The target is a helix-turn-helix domain-containing protein from Moorena.

Target sequence: MIDTTQAAYLLGICPQRVRQLLKEGRIQGAEKVGRFWRIPLYNGMPKIVPGSRGPQGSWRKQPSKSLTHIYLNEEVLQKNQQNHTTDPVITVKRGNRDINCHYVEISGPSRLVYRPESPKNSGATLWIEVEPNVEVVTKVFGQY

Starting binder: MIKEEEEFNPKKKSAKKKISSGDSKIEITIGPNIKVKKFGGGKKYELESEDNLDISIKGLPLEILKKFLEFLKLLFEFLLNQ

Every structure and outcome here comes from computation, not measurement.

What happens to binding if we go with E50D in the first round?

Prediction: It weakens. Binder loop residue E50 only grazes target G108 and P109, and the shorter aspartate finds no lasting partner. The binder shifts, and neighbouring D51 loses its backbone hydrogen bond to target G108, which may explain the cost.

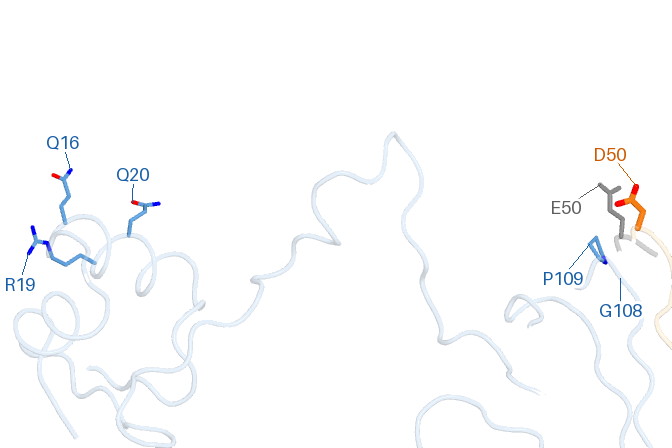
E50D near target G108 and P109, with the old side chain gray, the new one orange and target residues blue. Here and below, any dashes link polar atoms that lie close in one sampled model; some don't hold up in repeat predictions, and the text doesn't count them.

Is it correct to say that I57N outperforms the parent sequence?

Prediction: No, it does far worse. I57, on binder strand 6, nestles against target L72, V89 and I90. With asparagine, no reliable binding arrangement emerges, probably because a polar amide suits this hydrophobic patch poorly.

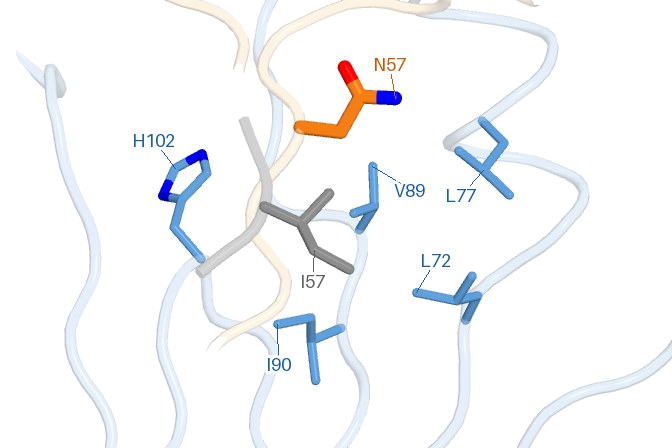
I57N overlaid on the parent's pose, with target L72, V89 and I90.

Does I57V/L69I tend to improve or spoil binding?

Prediction: It tends to spoil it. V57 still meets target V89 and I90 but no longer reaches target L72. On the binder's helix, I69 retains leucine's contact with target Y114. The smaller valine is the likelier cause, though neither substitution is tested alone.

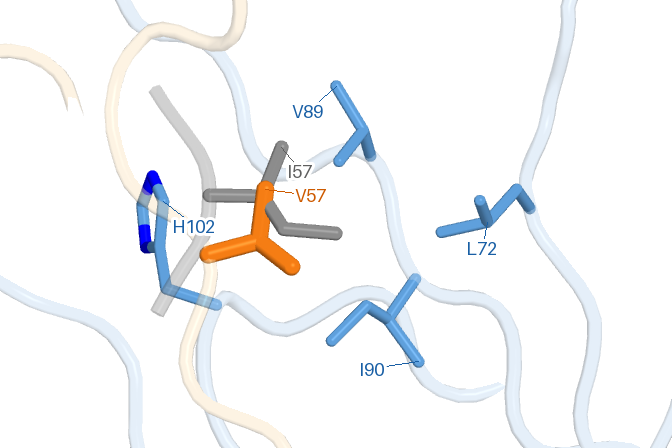
I57V with target L72, V89, I90 and H102.

Would dropping L53I/S56K from the panel mean missing a better binder?

Prediction: Yes, it binds better, and becomes the parent sequence. Strand 6 slides along the target: position 53 gives up target I106 and I128, moving its backbone hydrogen bond from I106 to G108. K56 lies against target Y103 and E105, where serine made little contact. Binder D54 leaves the like-charged target E105 and hydrogen-bonds to target S107, while binder E48 gains a salt bridge with target R111. The new alignment plausibly explains the gain, but the two substitutions cannot be separated.

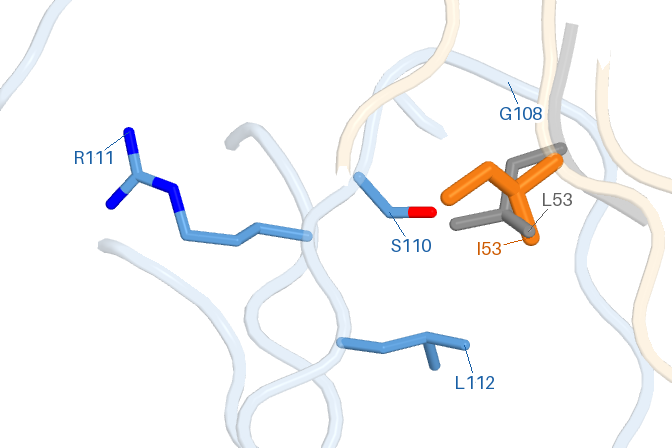
L53I with target G108, S110, R111 and L112, the old binder overlaid on the new pose.

Imagine a binder that differs from the parent sequence only by E46I/K56H. How would its affinity compare?

Prediction: It is lower. On strand 5, I46 touches target R111 and V113 but cannot form glutamate's salt bridge with R111. H56 trades target Y103 and E105 for a hydrogen bond to S107, and binder I53 loses its backbone bond to target G108. Either lost charge could matter.

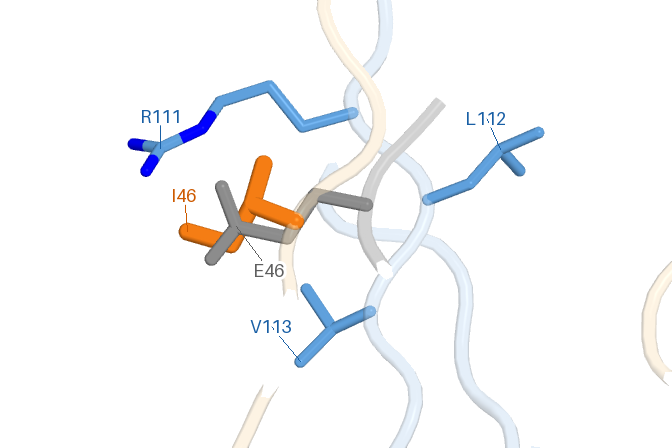
E46I with target R111, L112 and V113.

Does K44Q/F68L hold the target more tightly?

Prediction: Seemingly not; its grip loosens greatly. On strand 5, Q44 removes a positive charge beside target R115 and exchanges target V113 for W127. In the helix, L68 hardly reaches target L126, which phenylalanine covered. Binder I53, I55 and I57 also lose their backbone bonds to the target, a disruption that probably outweighs any relief of repulsion.

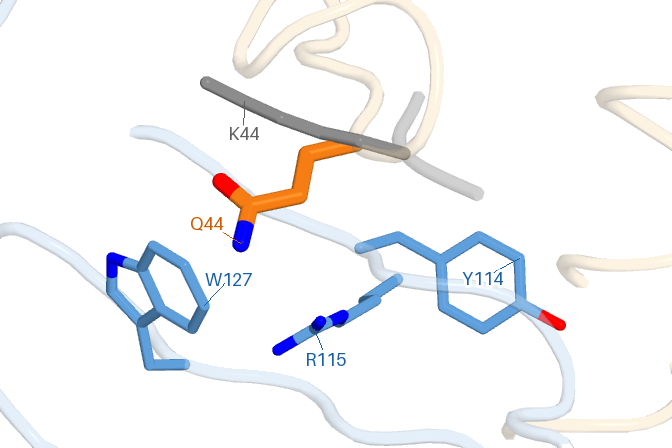
K44Q with target Y114, R115 and W127, the old binder overlaid on the new pose.

What happens to binding with Y45I/N52E?

Prediction: It gets much weaker, and no dependable complex is modelled. In the parent sequence, Y45 on strand 5 bonds to the backbone of target Y114 and rests against P116, while loop residue N52 meets target G108. Aromatic rings sit well against proline, so losing tyrosine may hurt, but the added charge could too.

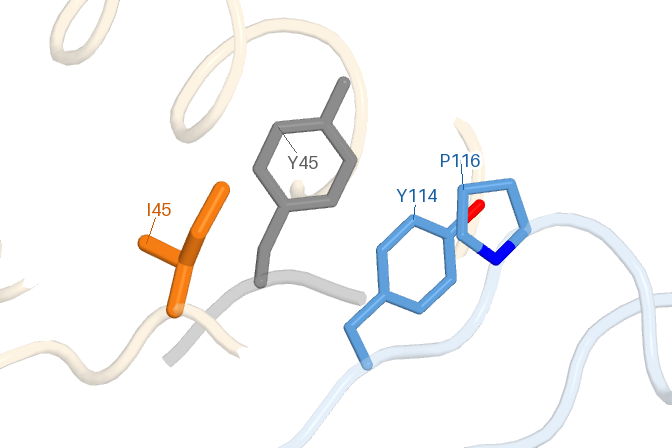
Y45I overlaid on the parent's pose, with target Y114 and P116.

Would it be fair to say that N52E/K56S beats the parent sequence?

Prediction: No, it underperforms. E52 leaves target G108 for P109 and a salt bridge with K32, while S56 gives up target Y103 and E105. Strand 6 slides further, with binder I53 now bonding to target S110. A new salt bridge apparently cannot make up for that displacement.

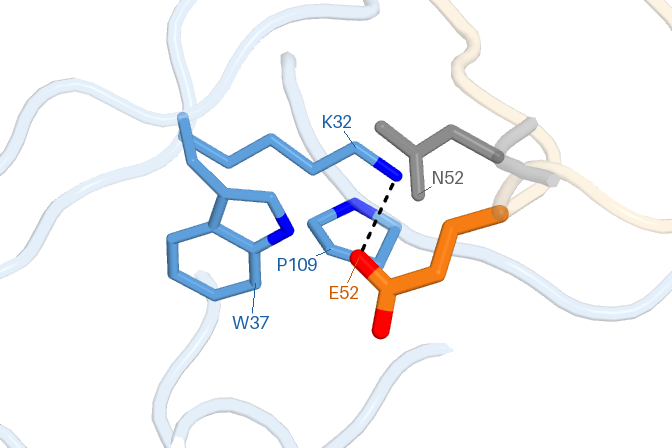
N52E with target K32, W37 and P109, the old binder overlaid on the new pose.

Is P61L likely to help or hinder binding?

Prediction: It helps, and joins the parent sequence. Proline and leucine both just brush target L77 from the loop before the helix, so the contacts do not explain the gain. Removing proline's backbone constraint may let the loop settle better.

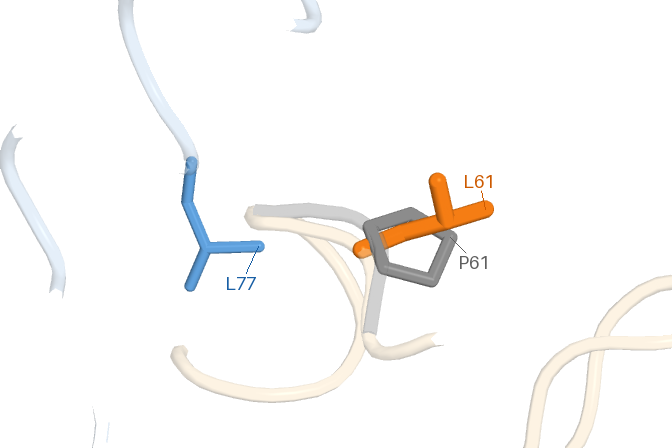
P61L with target L77, the old binder overlaid on the new pose.

If we leave out N52S, do we miss a better binder?

Prediction: No, it binds about the same, so N52 stays. Serine keeps the contact with target G108 and loses the one with S107. Either small, neutral side chain seems to suit this loop.

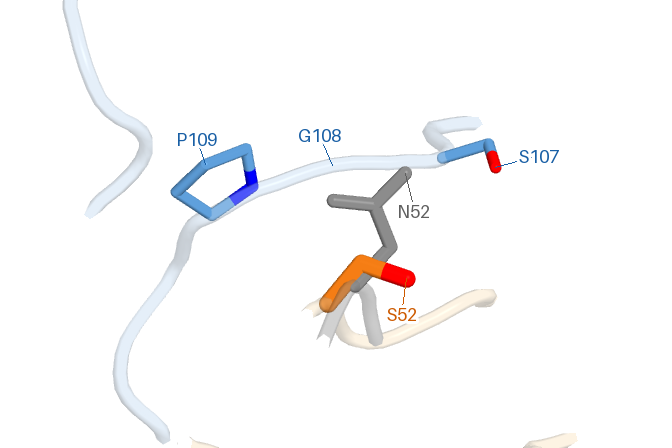
N52S with target S107, G108 and P109.

Picture the parent sequence with D54N/L65F. How does its affinity compare?

Prediction: It is higher, and both substitutions carry forward. On strand 6, N54 preserves aspartate's hydrogen bond to target S107 without the charge. In the helix, L65 met target L77, whereas F65 also reaches target L72, E74 and L126. A few hydrophobic contacts disappear elsewhere. The ring's broader coverage is a plausible cause, though this round does not isolate it.

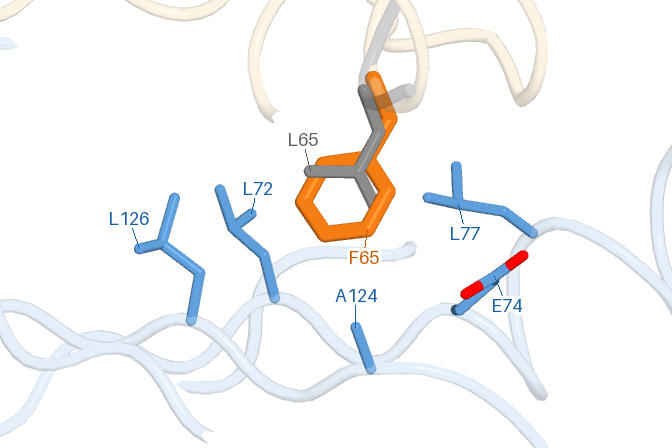
L65F with target L72, E74, L77 and L126.

Does L60Q/F76Y grip the target more firmly?

Prediction: Seemingly not; its hold is far weaker. Loop residue L60 lies against target L72 and L77, while glutamine only skims L77 and nearby residues. In the helix, Y76 stays against target Y114 and adds a hydrogen bond to the backbone of L112. The lost hydrophobic contact may dominate, although burying a hydroxyl can also be costly.

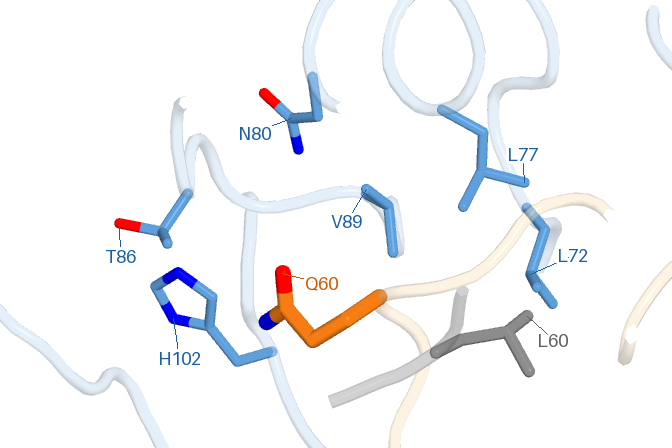
L60Q with target L72, L77, N80, T86 and H102.

What happens to binding if we go with K44R?

Prediction: It is roughly unchanged, and K44 stays. Arginine keeps target V113 and adds contacts with R115 and W127, but its charge sits near target R111, much as lysine's sat near R115. The extra contact seems to buy little on this positive surface.

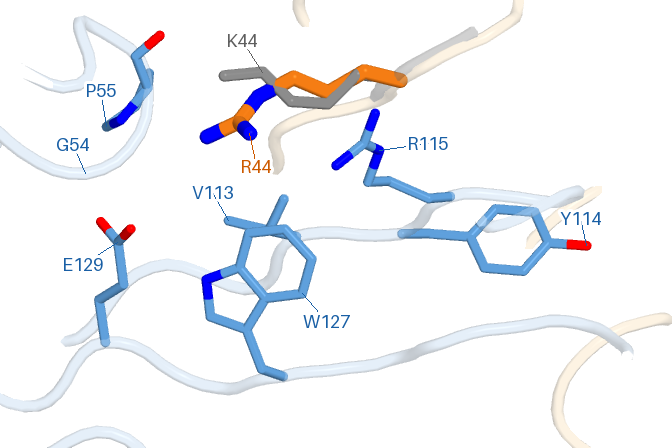
K44R with target V113, R115 and W127, the old binder overlaid on the new pose.

Is it correct that L47V outperforms the parent sequence?

Prediction: No, they are on par, and L47 remains. Both residues bond to the backbone of target L112 from strand 5, which needs no particular side chain. Binder E46 loses some contact with the target while binder I53 gains some.

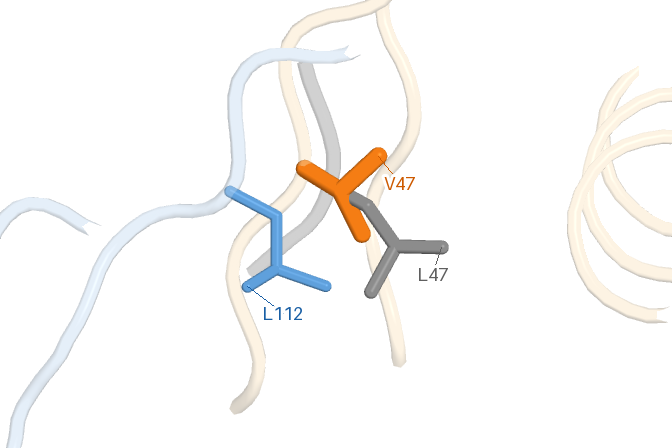
L47V with target L112, the old binder overlaid on the new pose.

Does I55N/L60Q tend to improve binding or spoil it?

Prediction: It spoils it badly, leaving no trustworthy model of the complex. I55 on strand 6 covers target I106 and I128, and L60 covers target L72 and L77. Polar amides probably leave both hydrophobic patches poorly matched, though their separate costs are unknown.

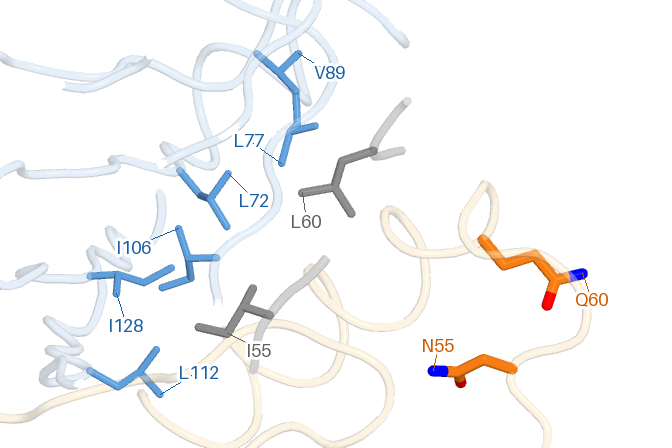
I55N/L60Q overlaid on the parent's pose, with target L72, L77, I106 and I128.

Would discarding L69Q/L72Q cost us a better binder?

Prediction: No, binding declines sharply. In the binder's helix, L69 meets target Y114, and L72 meets target L112 and L126. Q69 hardly engages the target, and Q72 turns to Y114 instead. This face of the helix appears to need nonpolar side chains.

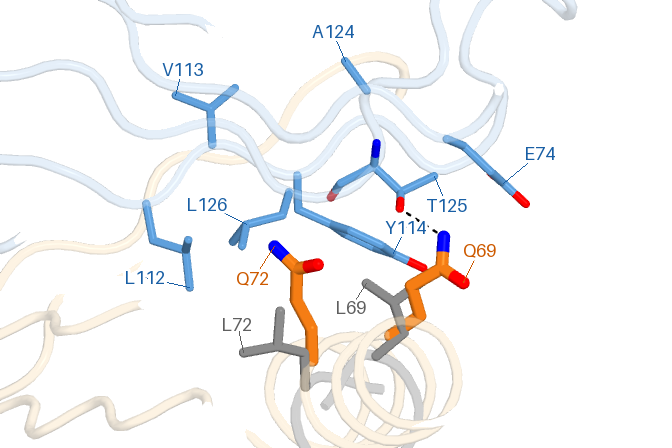
L69Q/L72Q with target L112, Y114 and L126.

Suppose the parent sequence carries F65W/K66F. How does its affinity compare?

Prediction: It is much lower. W65 meets the same target residues as phenylalanine, and helix position 66 only grazes target E74 either way. Binder L62 loses contact with target E74, but that hardly explains so large a drop. Crowding by tryptophan or loss of lysine's charge near E74 might contribute.

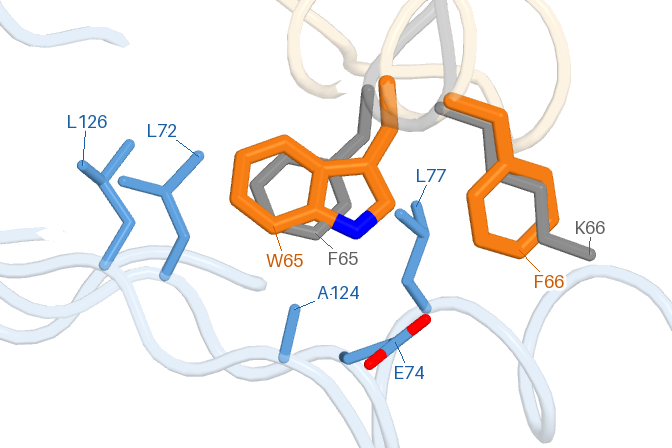
F65W/K66F with target L72, E74, L77 and L126.

The best design carries L53I/D54N/S56K/P61L/L65F. It has a confidently modelled interface and is predicted to bind far better than the starting binder.

Final binder: MIKEEEEFNPKKKSAKKKISSGDSKIEITIGPNIKVKKFGGGKKYELESEDNINIKIKGLLLEIFKKFLEFLKLLFEFLLNQ

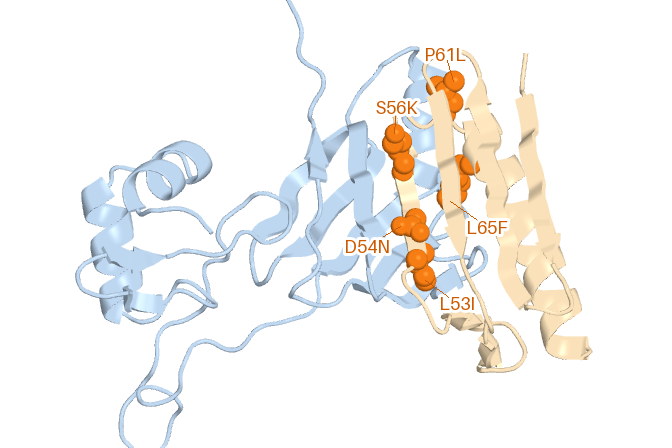
The final complex, with the target pale blue, the binder pale orange and side chains that differ from the start as orange spheres.

So what does this target want? The predictions favor two binder strands paired with its backbone: Y45 and L47 along target Y114 and L112, and I53, I55, I57 and G59 along target G108 to H102.

They also favor a hydrophobic surface beside those strands. That means isoleucine at binder positions 55 and 57, leucine at 60, 69 and 72, and phenylalanine at 65, 68 and 76, together covering target L72, L77, I90, I106, L112, Y114, L126 and I128. Around it, binder E46 and E48 pair with target R111, K56 lies by target Y103 and E105, and N54 hydrogen-bonds to target S107. Leucine is preferred to proline at binder position 61, while 44, 47 and 52 tolerate conservative changes.

The predictions argue against polar side chains on the hydrophobic surface, most directly at binder position 57. With less certainty, since these substitutions come in pairs, they also discourage shrinking 57 or 68, replacing Y45 or K56, and adding bulk at 65 and 66.